Shaping a minibinder for a Bacillota ABC transporter

A tyrosine on a loop of the target, next to a tryptophan, is the landmark of this site. Nearby, a helix offers more tyrosines, an alanine and a leucine, with lysines around the edges. The target is an ABC transporter from Bacillota, possibly just one domain of it, and the binder is a 65-residue miniprotein with two helices and two strands. All structures here are computed, and each effect on binding is a judgment drawn from how a prediction model rates the interface, with nothing measured.

The target sequence: MDLEISKGDIVGLLGPNGAGKTTLIKCLCGLIAQDEGDIFIDKIRLEEKNLREHLKNIGAVLEGARNLYWNLTVLDNAYYLGALKGKDKKYIDEFIEKYRDSFGLSELLDRKINSLSLGQKQKVAIIISLIHRPKIIILDEPSNGLDIDSKTDLISILKDIKEEFNSTMLITSHDVDFIRRVVDKFIIINKGKKQDQFENDNLNVEDIEKIYKGFVN

The starting binder: RLFLSIEAEEFYSEEDEEEFEDFISEKLKKFVDEGMSSDEFARAILEKVLKSGLIKDAYFDIYEV

Predicted starting complex, target first:
């Protein structure tokens, strides 16, 4: 699967279930070896020899916030995941203090994950994934299961993260209305291959669906 | 320095997940309140994952910087 990602862009991956989106994410996270094709990040080919260095700079949020421990508080999860990424208590405290108000976390910090709405769970998962300040943020189906208000909040958060962290984001989704509102570029994937890549020039849902259907039907 | 990545965890049961969460909570007290280093914390978590039999499937990598 051939993929090129530009620094600082929010890139959306579109495709049907089984098109290779999840497999691509697992390859980028080092969970499986890529089967074929090349992945370029900022014009650098992703290879086995440089994959481990890139993994230090990757933040991944899996579907359903399943990487959080639901009987632990938001703050507990921040310490847990931050410590696993090599950050000491002082660093994590400073990160939380800097961003708690701007991302609306202050009322959530002492709450257990299981007491949060799905949208709040997703917001928390995304912010915690930023503690080690990754250069590349990967979001797997981040809008799945969210109502309209929660999707709108998530879009706002992702735009704020782009401005504050200047991170490259890769977002998988089959929700065209959601993804068109947040990404700079689209990549259509089907049967493990890139079918098209195009800019988000204020395209509406109908525009994108027409292009998509031309490649996946 | 150790940089631990744990992905795609599954537990055999809710009781096993709760036991793991209790272990995390105990180690977090040491990390937050008692000066345990992030390296010591990550090693304790890794040892629990490897020895406990609580987790059905887990992916993790250890990075040394």
């Amino acid at each position: 699967m051939d993929l090129e990602i530009s620094k600082g862009d929010i890139v959306g991956l579109l495709g049907p279930n089984g098109a290779g989106k999840t497999t691509l994410i697992k390859c980028l996270c080092g969970l499986i070896a890529q089967d074929e094709g090349d992945i370029f990040i900022d014009k650098i080919r992703l290879e086995e020899k440089n994959l481990r260095e890139h993994l230090k700079n990757i933040g991944a949020v899996l579907e359903g916030a399943r990487n959080l421990y639901w009987n632990l508080t938001v703050l507990d999860n921040a310490y847990y995941l931050g410590a696993l990424k090599g950050k000491d208590k002082k660093y994590i405290d400073e990160f939380i203090e800097k961003y708690r108000d701007s991302f609306g976390l202050s009322e959530l910090l002492d709450r257990k994950i299981n007491s949060l709405s799905l949208g709040q769970k997703q917001k928390v998962a995304i912010i915690i994934s930023l503690i080690h300040r990754p250069k590349i943020i990967i979001l797997d189906e981040p809008s799945n299961g969210l109502d309209i208000d929660s999707k709108t909040d998530l879009i706002s958060i992702l735009k704020d993260i782009k401005e504050e962290f200047n991170s490259t984001m890769l977002i998988t989704s089959h929700d065209v209305d959601f993804i068109r509102r947040v990404v700079d570029k689209f990549i259509i994937i089907n049967k493990g291959k890139k079918q098209d890549q195009f800019e988000n020039d204020n395209l509406n849902v109908e525009d994108i669906e027409k292009i998509y259907k031309g490649f996946v039907n | 320095r150790l940089f631990l990545s744990i992905e795609a965890e599954e537990f055999y049961s809710e009781e096993d997940e709760e036991e793991f969460e209790d272990f995390i909570s105990e180690k977090l007290k040491k990390f937050v309140d008692e000066g345990m280093s992030s390296d010591e914390f990550a090693r304790a978590i890794l040892e629990k994952v490897l020895k406990s039999g609580l987790i059905k499937d887990a992916y993790f990598d250890i990075y040394e910087v």

Each mutant is built on, and compared with, the parent sequence, meaning the best design up to that point. Substitutions always refer to the binder.

What does E64N do, given that binder E64, on the second strand, makes no lasting contact with the target? It is predicted to be harmless, and the parent sequence stays. N64 finds no partner either, so removing the charge probably matters little here. Elsewhere, binder R1 loses its hydrogen bond to the backbone of target G86 at no evident cost.

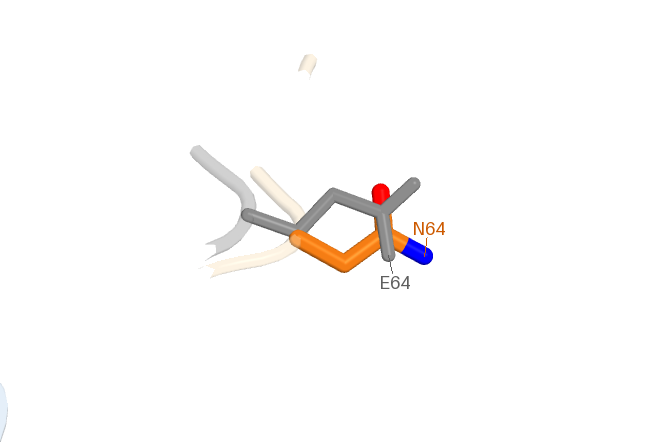
E64N, with no target residue near enough to draw; in the close-ups the old side chain is gray, the new one orange and target residues blue. Each close-up shows one of several predicted models, with close polar atoms joined by dashes; some don't hold up in repeat predictions, and the text doesn't count them.

How does L4N/E21R/F41G fare? Binder L4, on the first strand, rests against target L84 and shares a backbone hydrogen bond with it. E21, on the first helix, touches target Y69 and hydrogen bonds to N71, while F41, on the second helix, lies against target Y80, A83 and L84. The mutant is expected to be a much weaker binder and is dropped. It cannot be placed reliably on the target. Glycine removes a large nonpolar surface and tends to destabilize helices, a plausible cause, though the three substitutions cannot be separated.

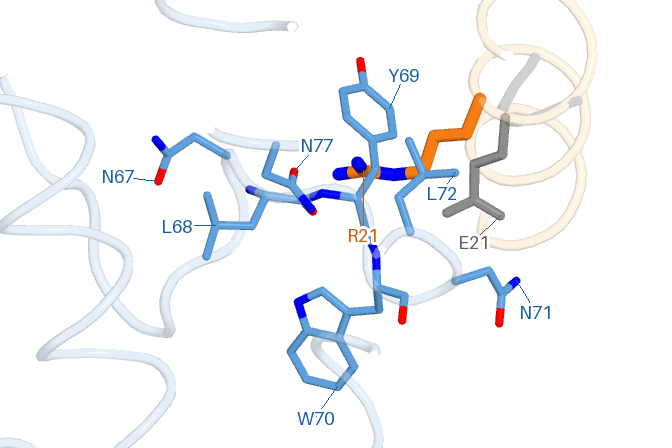
E21R laid onto the parent's pose, near target Y69, W70, N71 and L72.

What happens with R1Q/F20Q/F41M? Binder R1 bonds to the backbone of target G86 and sits near the like charge of K87, F20 in the first helix leans on target Y69, and F41 covers target Y80, A83 and L84. This mutant is far inferior by the score, and no trustworthy binding position emerges. Methionine is nonpolar but lacks a flat ring, and glutamine is polar, so giving up both phenylalanines may outweigh any relief of charge repulsion.

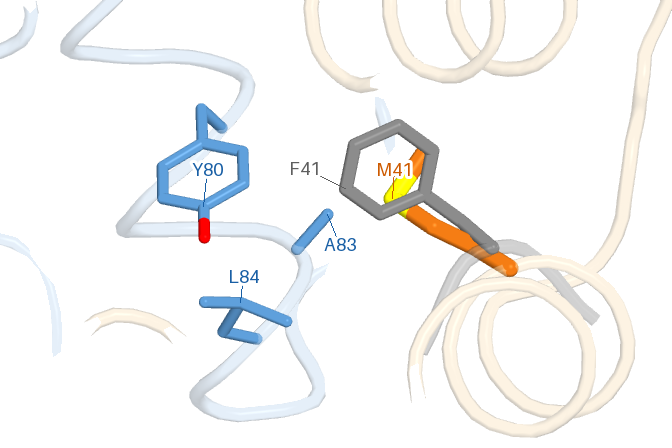
F41M laid onto the parent's pose, beside target Y80, A83 and L84.

And L4P/E9L/D61E? Binder L4 has its backbone bond to target L84, E9 in a loop hydrogen bonds to target Y69, and D61 on the second strand grazes target L55. Together the substitutions are predicted to be harmless, leaving the parent sequence in place. The binder shifts: P4 and E61 have no stable partners, L9 only brushes Y69, and binder F3 leaves target K56 and K85. Proline has no backbone NH to donate, yet the design holds up, suggesting that these strand and loop contacts are individually dispensable.

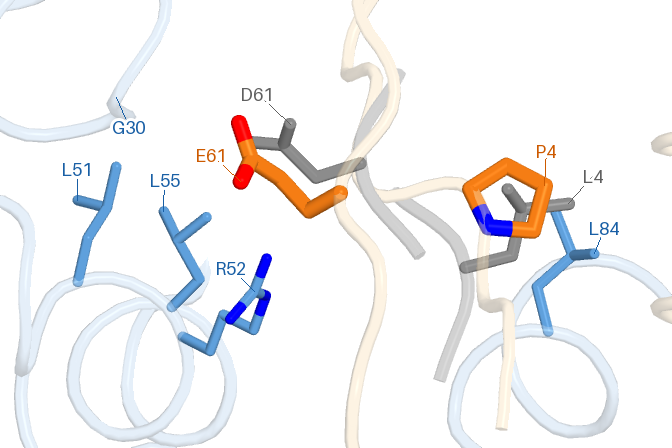
L4P and D61E, with target G30, L51, R52, L55 and L84.

What comes of E21F/L28Y/F41Y? Binder E21 meets target Y69 and N71, L28 in the first helix sits among target D76, Y79 and Y80, and F41 contacts target Y80, A83 and L84. The prediction is that this is very harmful, with no dependable model of the complex. All three side chains grow, which may crowd the interface, and Y41 would bring a hydroxyl to a largely nonpolar patch. No single substitution can be blamed.

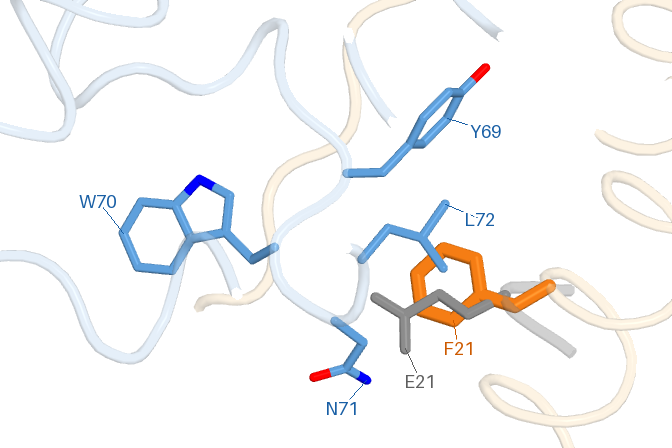
E21F, with target Y69, W70, N71 and L72.

Where does L4D/E21K/Y63E land? Binder L4 touches target L84, E21 bonds to target N71 beside Y69, and Y63 on the second strand lies against target R52 and L55. It is expected to be a weaker binder and is set aside. In an altered pose, D4 loses L84, K21 only touches N71, and E63 keeps R52 but not L55. Binder F3 also comes off target K56 and K85. Putting charges where two hydrophobic side chains met target leucines is a possible explanation, although the loss of L4 was tolerated with proline.

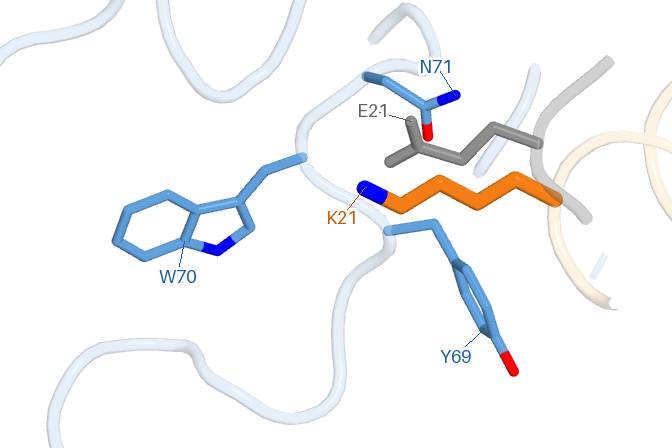
E21K, with target Y69, W70 and N71.

What is the effect of S5R/E21I/I45V? Binder S5, on the first strand, just reaches target K85, E21 contacts target Y69 and N71, and I45 in the second helix meets target Y80 and L84. The mutant is about level by the score, so the parent sequence remains. R5 skims target L31, A60 and K85, and V45 keeps both of the old partners. I21 trades N71 for L72 and retains Y69, while binder I24 loses those same L72 and Y69 contacts. Nonpolar contact seems to be redistributed more than added.

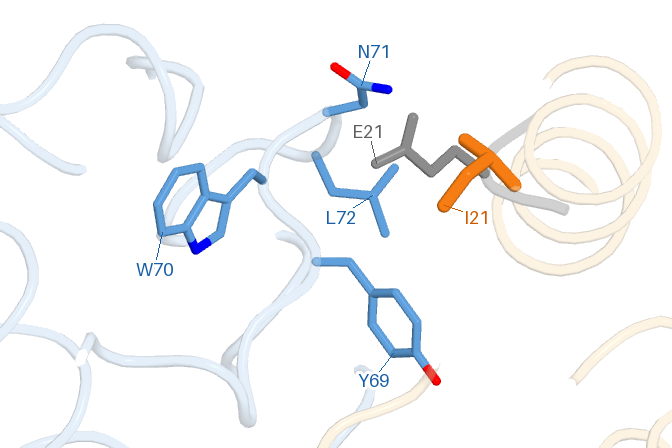
E21I, with target Y69, W70, N71 and L72.

What about E21Q alone, replacing the glutamate that touches target Y69 and bonds to N71? It is predicted to make no real difference and is not kept. Q21 touches the same residues and hydrogen bonds to the backbone of N71. An amide of nearly the same shape apparently does the job without a charge.

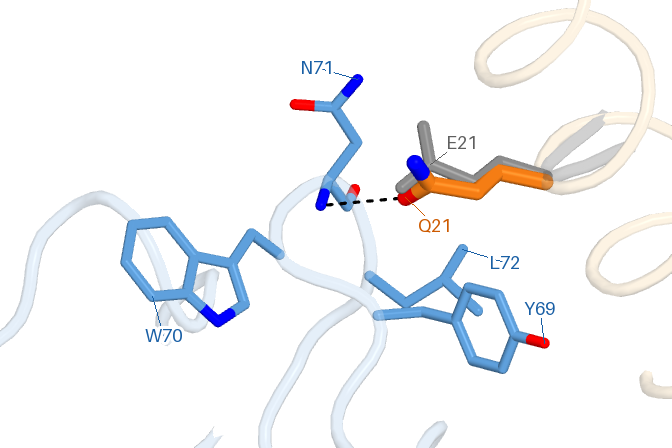
E21Q, with target Y69, W70, N71 and L72.

How does F41Q, on its own, affect the contact with target Y80, A83 and L84? A far weaker binder is expected, one that has no reliable placement. This isolates position 41: a polar side chain probably cannot stand in for the ring against this nonpolar patch, and may also disturb the binder's own fold. It makes F41 a strong suspect in the earlier mutants that replaced it.

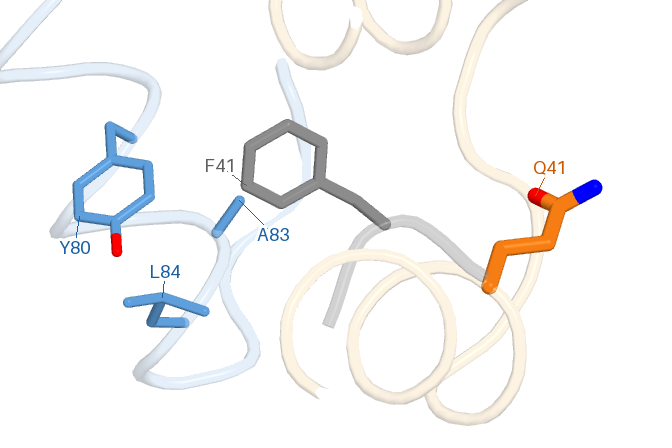
F41Q laid onto the parent's pose, beside target Y80, A83 and L84.

What does S5H/A42I/Y63L bring? Binder S5 grazes target K85, A42 in the second helix hardly reaches target L84, and Y63 rests on target R52 and L55. The combination is predicted to be helpful and becomes the parent sequence. H5 hydrogen bonds to the backbone of target C29 and touches L55, I42 settles against target A83 and L84, and L63 contacts target R52 and K56. Larger side chains at 5 and 42 probably fill unused space, but the credit belongs to the set.

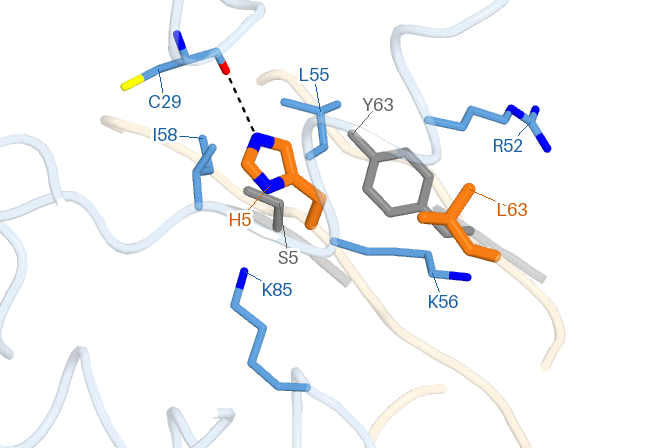
Y63L and S5H, with target C29, R52, L55, K56, I58 and K85.

How does the binder respond to E7F/F11L/F41H? Binder E7, on the first strand, lies against target L31, F11 in a loop touches target Y69, and F41 covers target Y80, A83 and L84. By the score the mutant is greatly inferior, and its position on the target is uncertain. Histidine keeps a ring at 41 but is smaller and more polar, which fits a need for phenylalanine there, though the other substitutions may contribute.

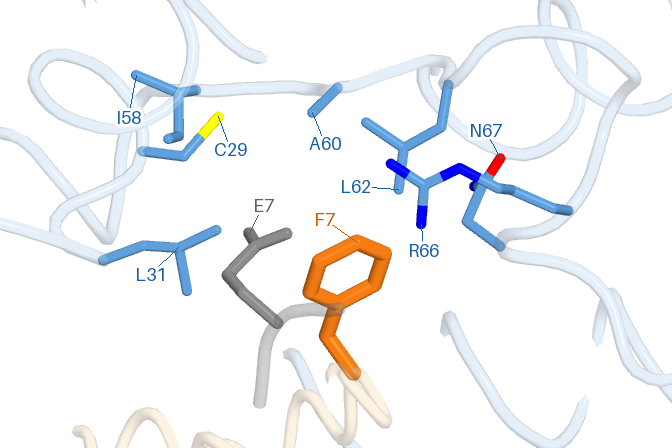
E7F laid onto the parent's pose, near target C29, L31, A60 and R66.

What follows from F11Q/S38G/Y59Q? Binder F11 touches target Y69, S38 in the second helix meets target G86, and Y59 on the second strand leans on target L31. These substitutions are predicted to be very harmful, and no convincing complex forms in the model. Two aromatic contacts give way to polar side chains while glycine may loosen the helix. Any of these could matter, even with F41 intact.

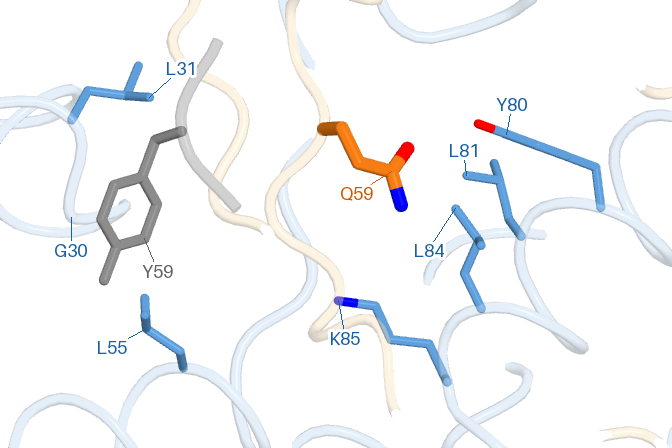
Y59Q laid onto the parent's pose, near target G30, L31, L55 and L84.

What does E21Q do in the current parent sequence, where E21 still touches target Y69 and bonds to N71? This time the mutant is expected to be a stronger binder, and it is carried forward. Q21 contacts target Y69, N71 and L72 and hydrogen bonds to the backbones of W70 and N71. Glutamine can donate hydrogen bonds as well as accept them, which may suit this loop. Since the same substitution was neutral before, its value seems to depend on the surrounding sequence.

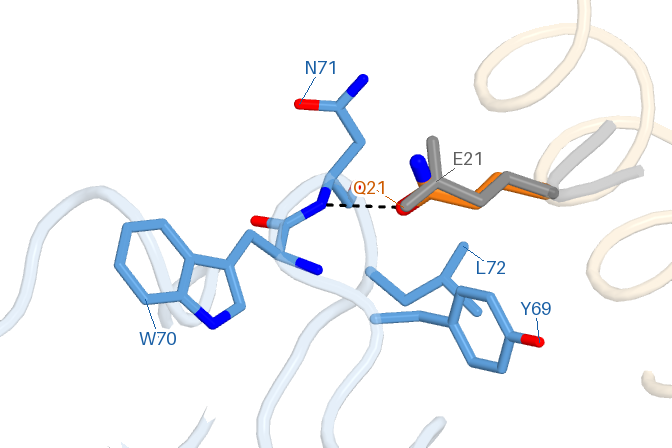
E21Q in the updated binder, with target Y69, W70, N71 and L72.

How does E7P/Y12K/E64N compare? Binder E7 touches target L31, Y12 in a loop has no regular partner, and E64 now makes a backbone hydrogen bond to target K56. The mutant is far inferior by the score and is discarded. The binder moves, leaving P7 faintly touching target R66 and K12 and N64 without partners. Binder H5 now bonds to the backbones of target R66 and N67, while F3 loses target K56 and K85. Proline may distort the first strand, but that is untested alone.

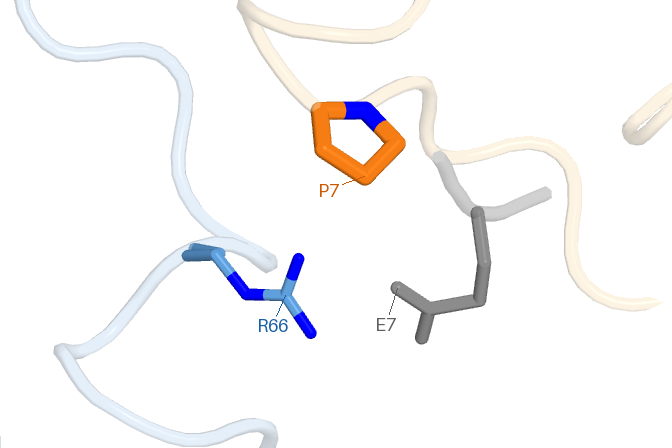
E7P near target R66, with the old binder laid onto the new pose.

What is the result of F3M/E47D/E64N? Binder F3, on the first strand, contacts target K56, K85 and H132, E47 in the second helix has no lasting contact, and E64 has its backbone bond to target K56. The mutant is superior by the score and takes over as the parent sequence. M3 keeps K56 and K85, D47 has no partner, and N64 retains the backbone bond. Farther away, binder E14, E17 and E18 gather around target W70, with E17 forming a hydrogen bond as Q21 loses its own to that residue. This may account for the gain, but the contacts do not show how the substitutions cause it.

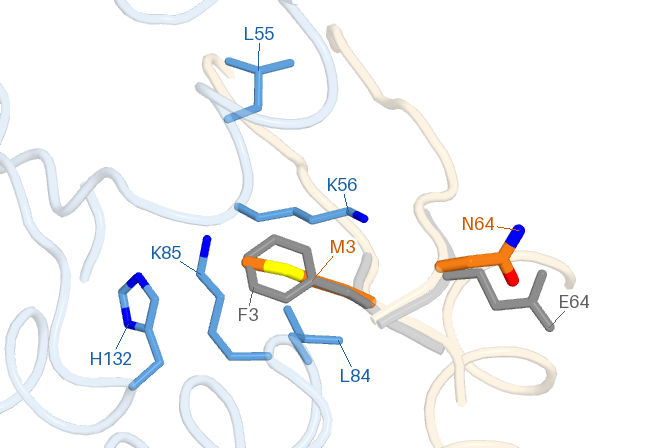
F3M and E64N, with target L55, K56, L84, K85 and H132.

What happens with H5D/F20Y/N64Y? Binder H5 bonds to the backbone of target C29 and touches L55, F20 leans on target Y69, and N64 has a backbone bond to target K56. A much weaker binder is expected, so the parent sequence stands. The binder is repositioned, with D5 only brushing target N67, Y64 detached, and M3 off target K56 and K85. Y20 keeps Y69 and adds a hydrogen bond to target Y80, which does not rescue the mutant. Serine, arginine and histidine were all workable at position 5, so a negative charge may be unwelcome there, though it is not isolated.

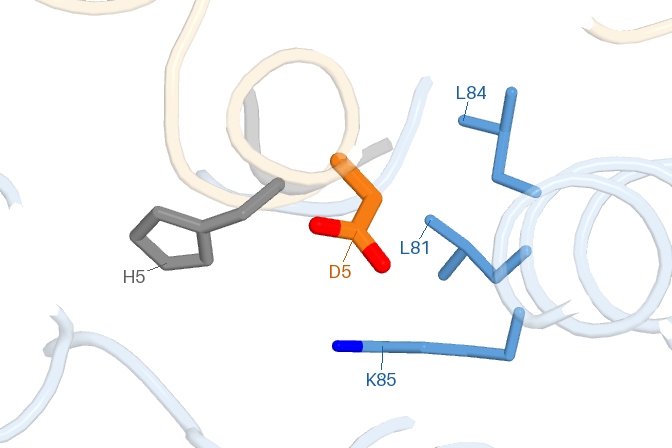
H5D with target L81, L84 and K85, the old binder laid onto the new pose.

The best design overall carries F3M/S5H/E21Q/A42I/E47D/Y63L/E64N. It is expected to be a far stronger binder than the starting design, and its interface is modelled with confidence.

The final binder: RLMLHIEAEEFYSEEDEEEFQDFISEKLKKFVDEGMSSDEFIRAILDKVLKSGLIKDAYFDILNV

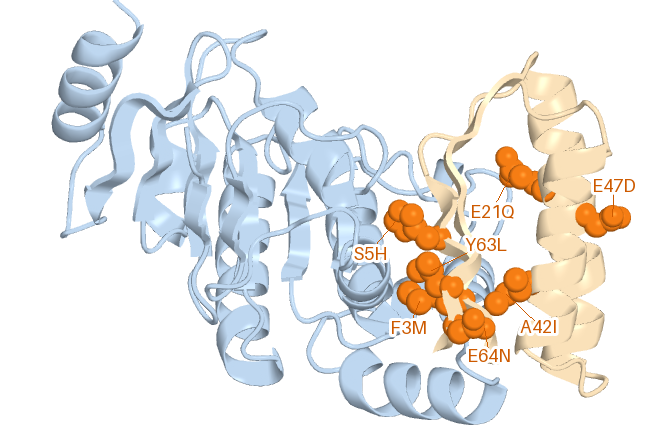
The whole final complex, with the target pale blue, the binder pale orange and side chains that differ from the start as orange spheres.

The predictions favor a nonpolar core over target Y79, Y80, A83 and L84, supplied by binder I24, L28, F31, F41, I42 and I45. Phenylalanine at 41 has the clearest support, since every mutant replacing it fares very badly, while valine appears acceptable at 45. At the target loop from Y69 to L72, the favored design has aromatic rings at binder 11 and 20, glutamine at 21 for backbone hydrogen bonding, and glutamates around target W70. Along the strands, it has histidine at 5 reaching target C29, tyrosine at 59 against target L31, and methionine at 3 and leucine at 63 beside target K56, although these were only tested in combination. The predictions argue most firmly against replacing F41 and, more tentatively, against swapping the other aromatic contacts for polar ones, putting proline at 7, or introducing acids at 4, 5 and 63.